Researcher: Which surface does this 80-residue minibinder cover? Its target is a bacterial hemerythrin.

Target sequence: MAYIDWNESYSVGVKTMDDQHKKLIGMINQLHDAMKEGKGSSEIGSVLSGLSDYTKYHFTAEEKLLKENNYPMLLIQENRHKEFITKLDEFQKDVSSKNLAISLKVRDFLRDWLINHISGEDKKYMKYLNDKGIN

Starting binder: SEEERREIEERRRLYEDPDRVFLEMLERKRERIRELMREGDEESREEARQIFKSMAIMADFHPPYQRLIRRFLRELEEEQ

Modeller: It covers a helical face where target Met27, Val47, Tyr54 and Tyr57 offer nonpolar packing among charged residues such as Glu43, Asp53 and Lys64. The binder meets it mainly through helices 2 and 3. All structures and outcomes here are computed predictions, not measurements.

Researcher: In the first trial, does Phe61Met disrupt the binder's association with the target?

Modeller: Yes, predicted association suffers. Binder Phe61, in helix 3, lies against target Gly26, Met27 and Gln30, whereas the methionine variant has no reliable placement. A broad, rigid ring may suit this patch better than a flexible chain.

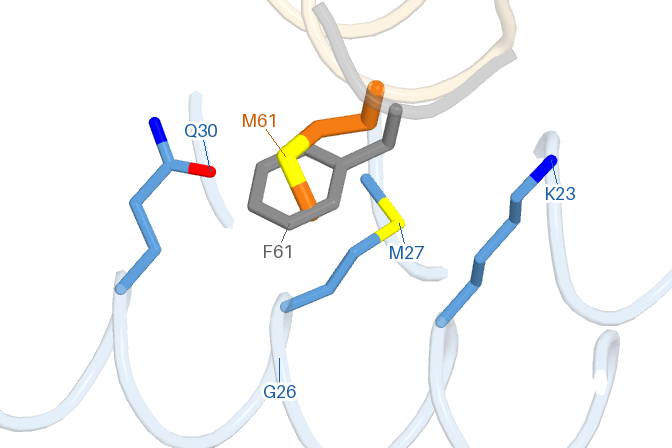
Phe61Met, with the old side chain gray, the new one orange, and target Lys23, Gly26, Met27 and Gln30 blue. Throughout, dashed lines are the polar contacts of just the one model drawn; a bond that most other predictions lack is treated as absent in the text.

Researcher: Is the effect of Lys53Glu on affinity positive, negative, or null?

Modeller: Negative, as modelled. Binder Lys53, in helix 3, forms a salt bridge with target Glu43, and with glutamate the binding arrangement is uncertain. Reversing the charge probably turns attraction into repulsion.

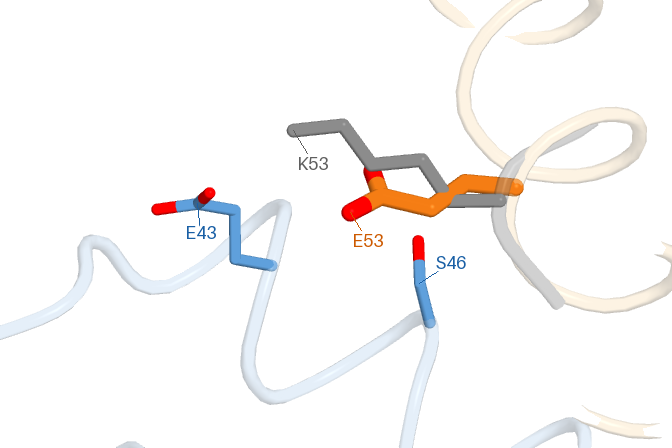
Lys53Glu beside target Glu43 and Ser46.

Researcher: How does His62Pro alter the interaction?

Modeller: The predicted interaction is diminished. Binder His62 sits in a loop against target Tyr54 and Tyr57, and the proline variant cannot be placed with confidence. Proline may restrict the loop or lack the reach to cover both rings.

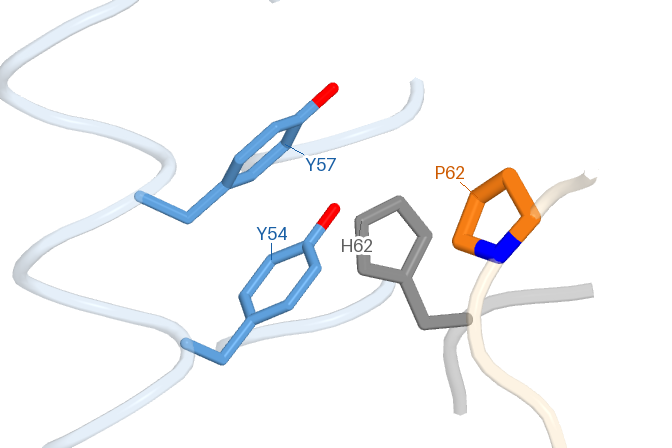
His62Pro with target Tyr54 and Tyr57.

Researcher: What is your best estimate for Ile57Thr: does it strengthen, weaken or preserve binding?

Modeller: It weakens binding greatly, by this estimate. Binder Ile57, in helix 3, rests on target Ser46 and Val47. Threonine gives no dependable complex, plausibly because it is smaller and puts a hydroxyl where nonpolar packing is needed.

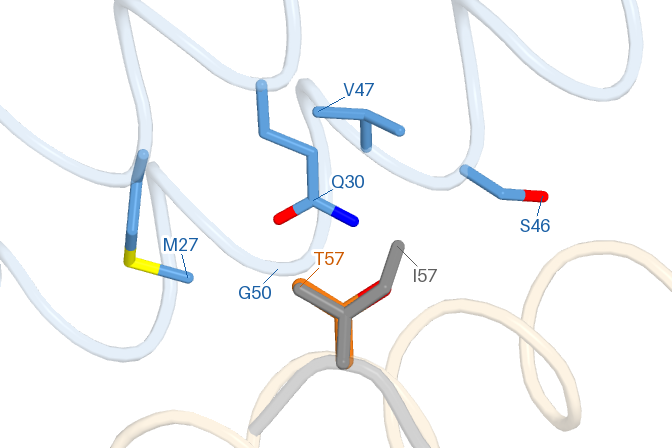
Ile57Thr among target Met27, Gln30, Ser46, Val47 and Gly50.

Researcher: Does Pro63Leu disrupt association?

Modeller: Yes, in the prediction. Binder Pro63, in helix 4, only grazes target Lys23, so contacts hardly explain why the leucine variant's placement is uncertain. Proline may help shape the turn into that helix. The starting design remains the running best.

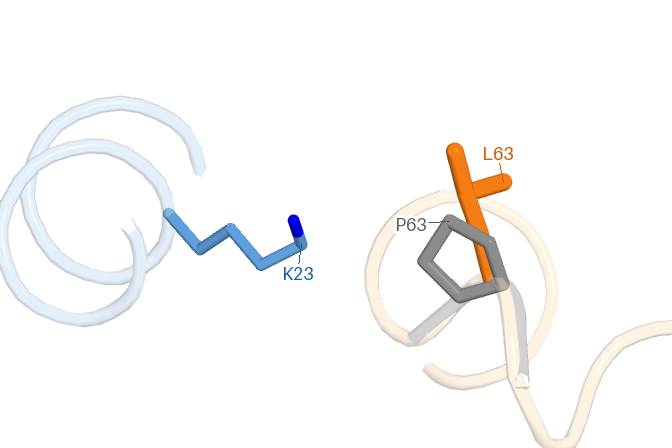
Pro63Leu near target Lys23.

Researcher: Is Met25Ile positive, negative or null for affinity?

Modeller: Strongly positive, as computed, and it becomes the running best. Both side chains reach from helix 2 to target Asp53 and Lys56. Elsewhere, binder Glu16 gains a salt bridge to target Lys67, and binder Met58 gains packing against target Tyr54. The branched, less flexible isoleucine may seat the binder better.

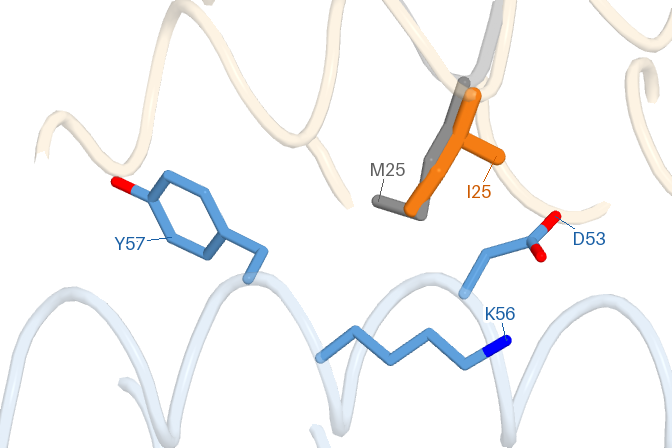
Met25Ile with target Asp53, Lys56 and Tyr57.

Researcher: With Ile25 carried forward, how does Phe61Thr alter the interaction?

Modeller: The modelled interaction is greatly diminished. Threonine still touches target Met27 and makes a backbone hydrogen bond with target Lys23, but no longer covers Gly26 or Gln30. Binder Ser54 and Ile57 also lose target Ser46, and binder Met58 loses target Gly50. Alongside the methionine result, this suggests that the ring helps hold helix 3 in place.

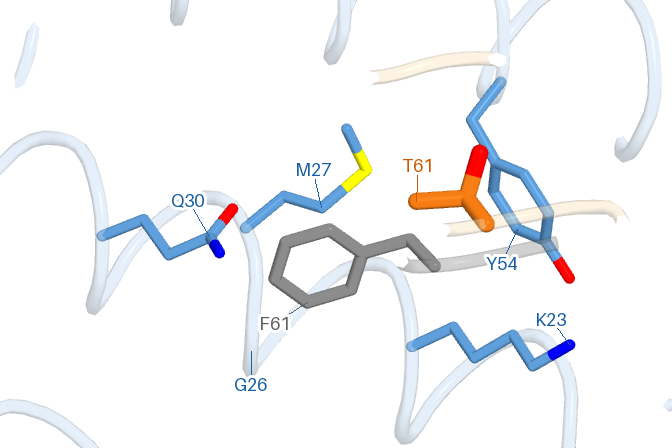
Phe61Thr among target Lys23, Gly26, Met27, Gln30 and Tyr54.

Researcher: Would you expect His62Met to strengthen, weaken or preserve binding?

Modeller: It is expected to roughly preserve it, and the running best keeps His62. Methionine lies against the same target Tyr54 and Tyr57, while binder Phe61 trades its contact with target Gln30 for a backbone hydrogen bond with target Lys23. Given the proline result, reach or backbone freedom seems to matter more than histidine itself.

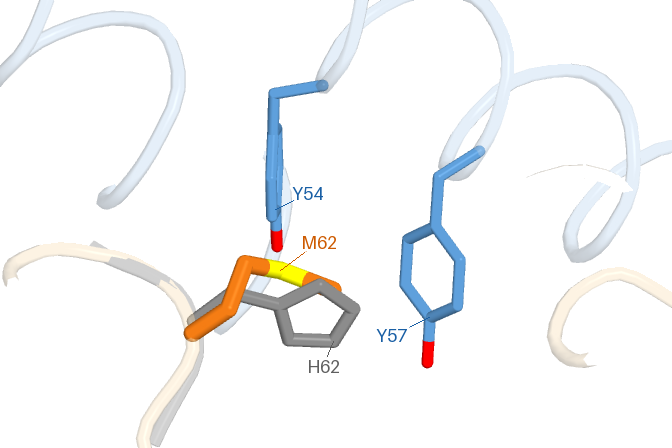
His62Met beside target Tyr54 and Tyr57.

Researcher: Does Lys29Tyr disrupt association?

Modeller: Yes, severely, according to the prediction. Binder Lys29, in helix 2, makes a hydrogen bond to target Ser49 and a salt bridge with target Asp53. The tyrosine variant finds no convincing fit, perhaps because a bulky neutral ring cannot reproduce that pairing.

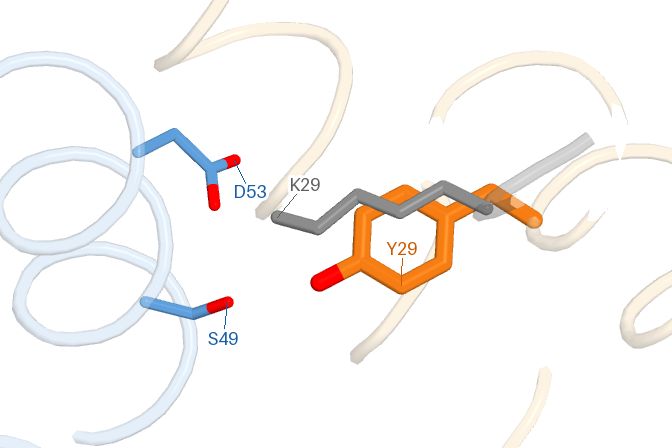
Lys29Tyr, laid onto the earlier design's pose, with target Ser49 and Asp53.

Researcher: Is the effect of Pro18Asp positive, negative, or null?

Modeller: Strongly negative for predicted affinity. Binder Pro18, at the start of helix 2, nestles against target Tyr57, Thr60, Ala61 and Lys64. Aspartate leaves the complex poorly defined. This site probably suits a compact nonpolar ring better than a charge that must shed water.

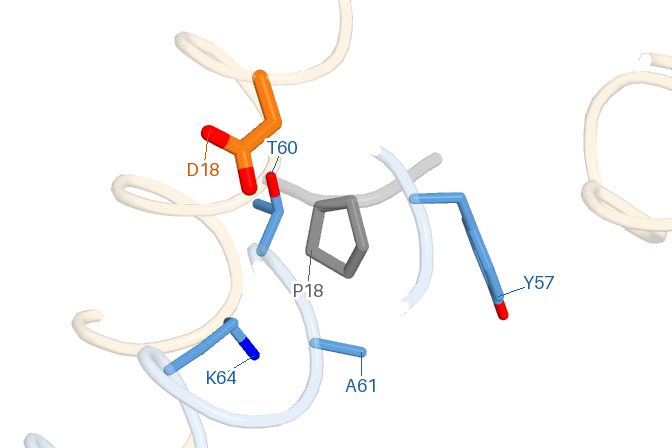
Pro18Asp, overlaid on the earlier design's pose, with target Tyr57, Thr60, Ala61 and Lys64.

Researcher: How does the Asp17Tyr substitution alter the interaction?

Modeller: It sharply diminishes the computed interaction. Binder Asp17, in a loop, only brushes target Thr60. Tyrosine reaches target Lys64, but the salt bridge from binder Glu16 to target Lys67 disappears. The added packing apparently cannot make up for what is lost.

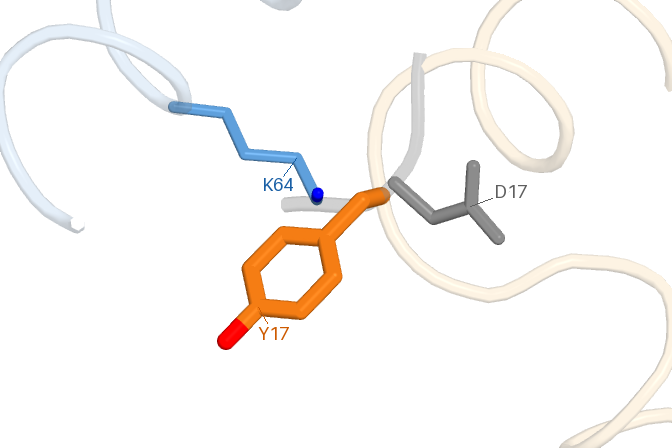
Asp17Tyr near target Lys64.

Researcher: By your estimate, does Lys29Leu strengthen, weaken or preserve binding?

Modeller: It greatly weakens predicted binding. Leucine can make neither lysine's hydrogen bond to target Ser49 nor its salt bridge with target Asp53, and no trustworthy arrangement emerges. As with tyrosine, losing those polar links is a likely cause.

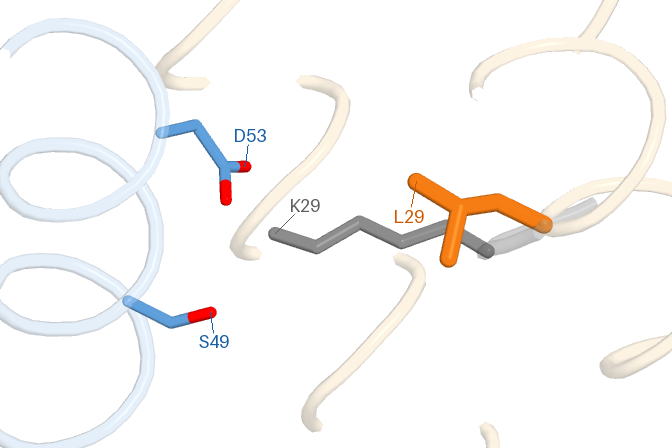
Lys29Leu, superimposed on the earlier design's pose, with target Ser49 and Asp53.

Researcher: Does Asp17Ser disrupt association?

Modeller: Yes, modelled association is badly disrupted. Serine, like aspartate, scarcely meets target Thr60, although binder Met58 loses its contact with target Gly50. The local contacts do not explain so large an effect.

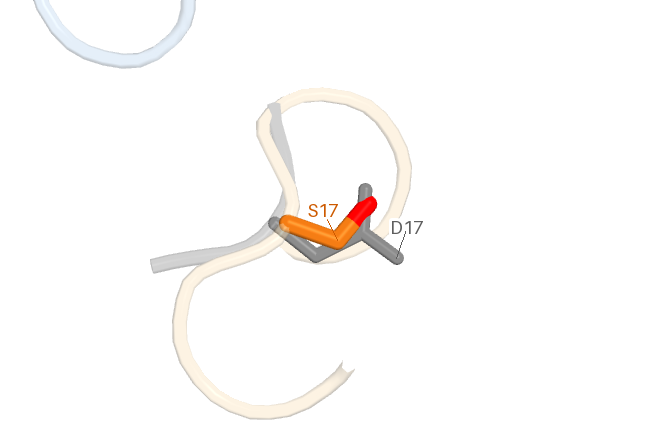
Asp17Ser, with no target residue close enough to draw.

Researcher: Is Lys29Arg positive, negative or null for affinity?

Modeller: Strongly negative, in the prediction. Arginine keeps the salt bridge with target Asp53, but loses the hydrogen bond to target Ser49 and brings its positive charge near target Lys56. Taken with tyrosine and leucine, this suggests the site needs lysine's geometry as well as its charge.

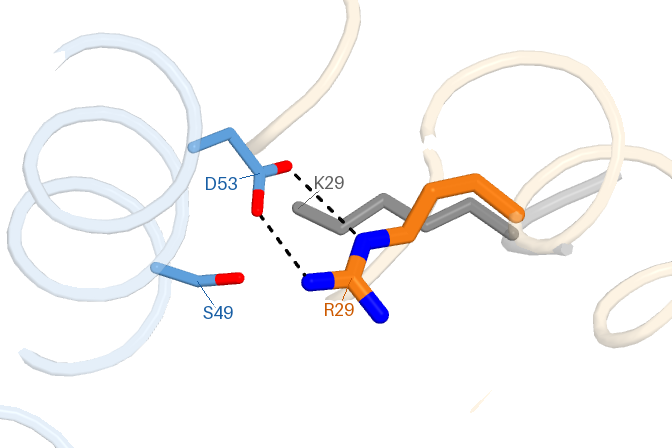
Lys29Arg beside target Ser49 and Asp53.

Researcher: How does Ile8Leu alter the interaction?

Modeller: It leaves the predicted interaction about the same and is not carried forward. Neither side chain at this helix 1 position makes lasting contact with the target, and their chemistry is similar.

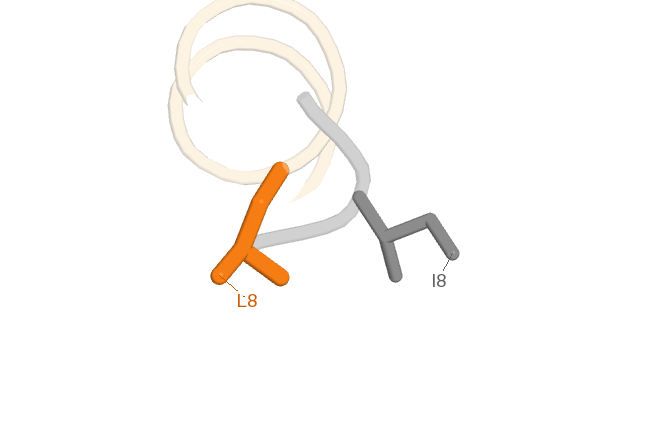
Ile8Leu, with no target residue near enough to show.

Researcher: Could you estimate whether Met58Leu strengthens, weakens or preserves binding?

Modeller: It strengthens binding, by this estimate, and joins Ile25 in the running best. Both side chains, in helix 3, sit against target Gly50, Asp53 and Tyr54, so the contacts alone do not explain the gain. Leucine may fit the space over the glycine more snugly, with less flexibility to lose.

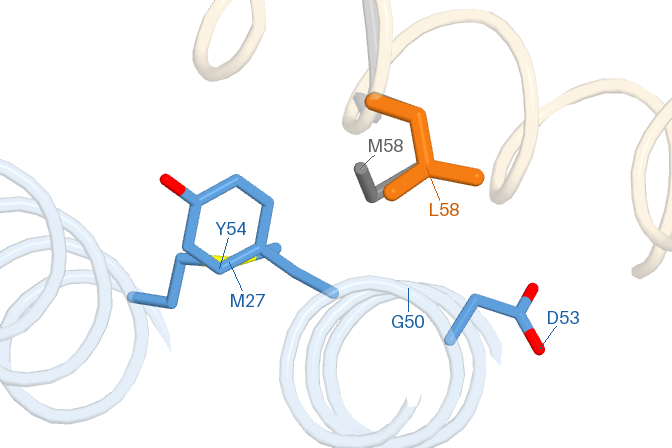
Met58Leu among target Met27, Gly50, Asp53 and Tyr54.

Researcher: On that background, does Asp17His disrupt association?

Modeller: Yes, predicted association falls steeply. Histidine skims target Thr60 just as aspartate does, so contacts again offer no explanation. Tyrosine, serine and histidine all remove a negative charge, which might support the binder's loop or complement nearby target lysines.

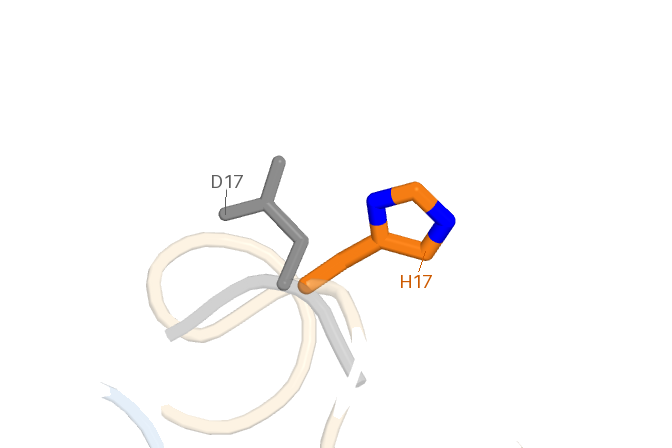
Asp17His, with no target residue within drawing range.

Researcher: Which design is best overall?

Modeller: Met25Ile+Met58Leu, which has a confidently modelled interface and is predicted to bind far better than the starting design.

Final binder: SEEERREIEERRRLYEDPDRVFLEILERKRERIRELMREGDEESREEARQIFKSMAILADFHPPYQRLIRRFLRELEEEQ

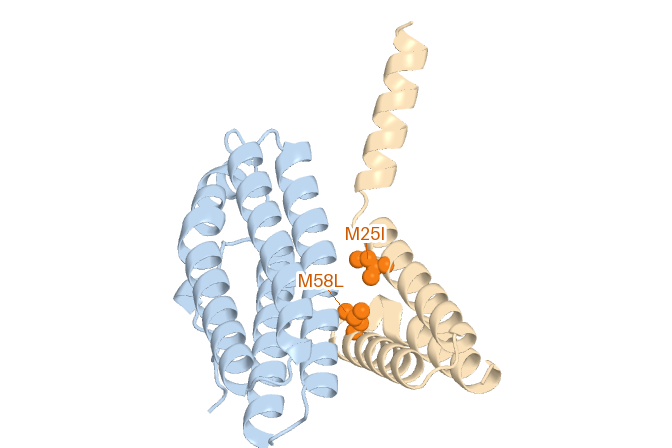
The whole final complex, with the target pale blue, the binder pale orange, and the Met25Ile+Met58Leu side chains as orange spheres.

Researcher: What does this target want from a binder?

Modeller: The predictions favor closely fitted nonpolar side chains. On binder helix 2, that means Pro18 and Phe22 against target Tyr57, and Ile25 against target Asp53 and Lys56. On helix 3, it means Ile57 over target Val47, Leu58 over target Gly50 and Tyr54, and aromatic Phe61 over target Gly26 and Met27. Branched side chains do better than methionine at binder positions 25 and 58, while position 62 can meet the target tyrosines with histidine or methionine.

They also favor well-placed charges: binder Lys29 with target Ser49 and Asp53, and binder Lys53 with target Glu43. Binder Glu16 pairs with target Lys67, though it, like Phe22, is not varied in these trials.

The changes predicted to hurt are polar replacements at binder positions 18 and 57, loss of the ring at 61, charge reversal at 53, proline at 62, and replacing Lys29, even with arginine. Binder Asp17 and Pro63 also look worth keeping, despite how little they touch the target.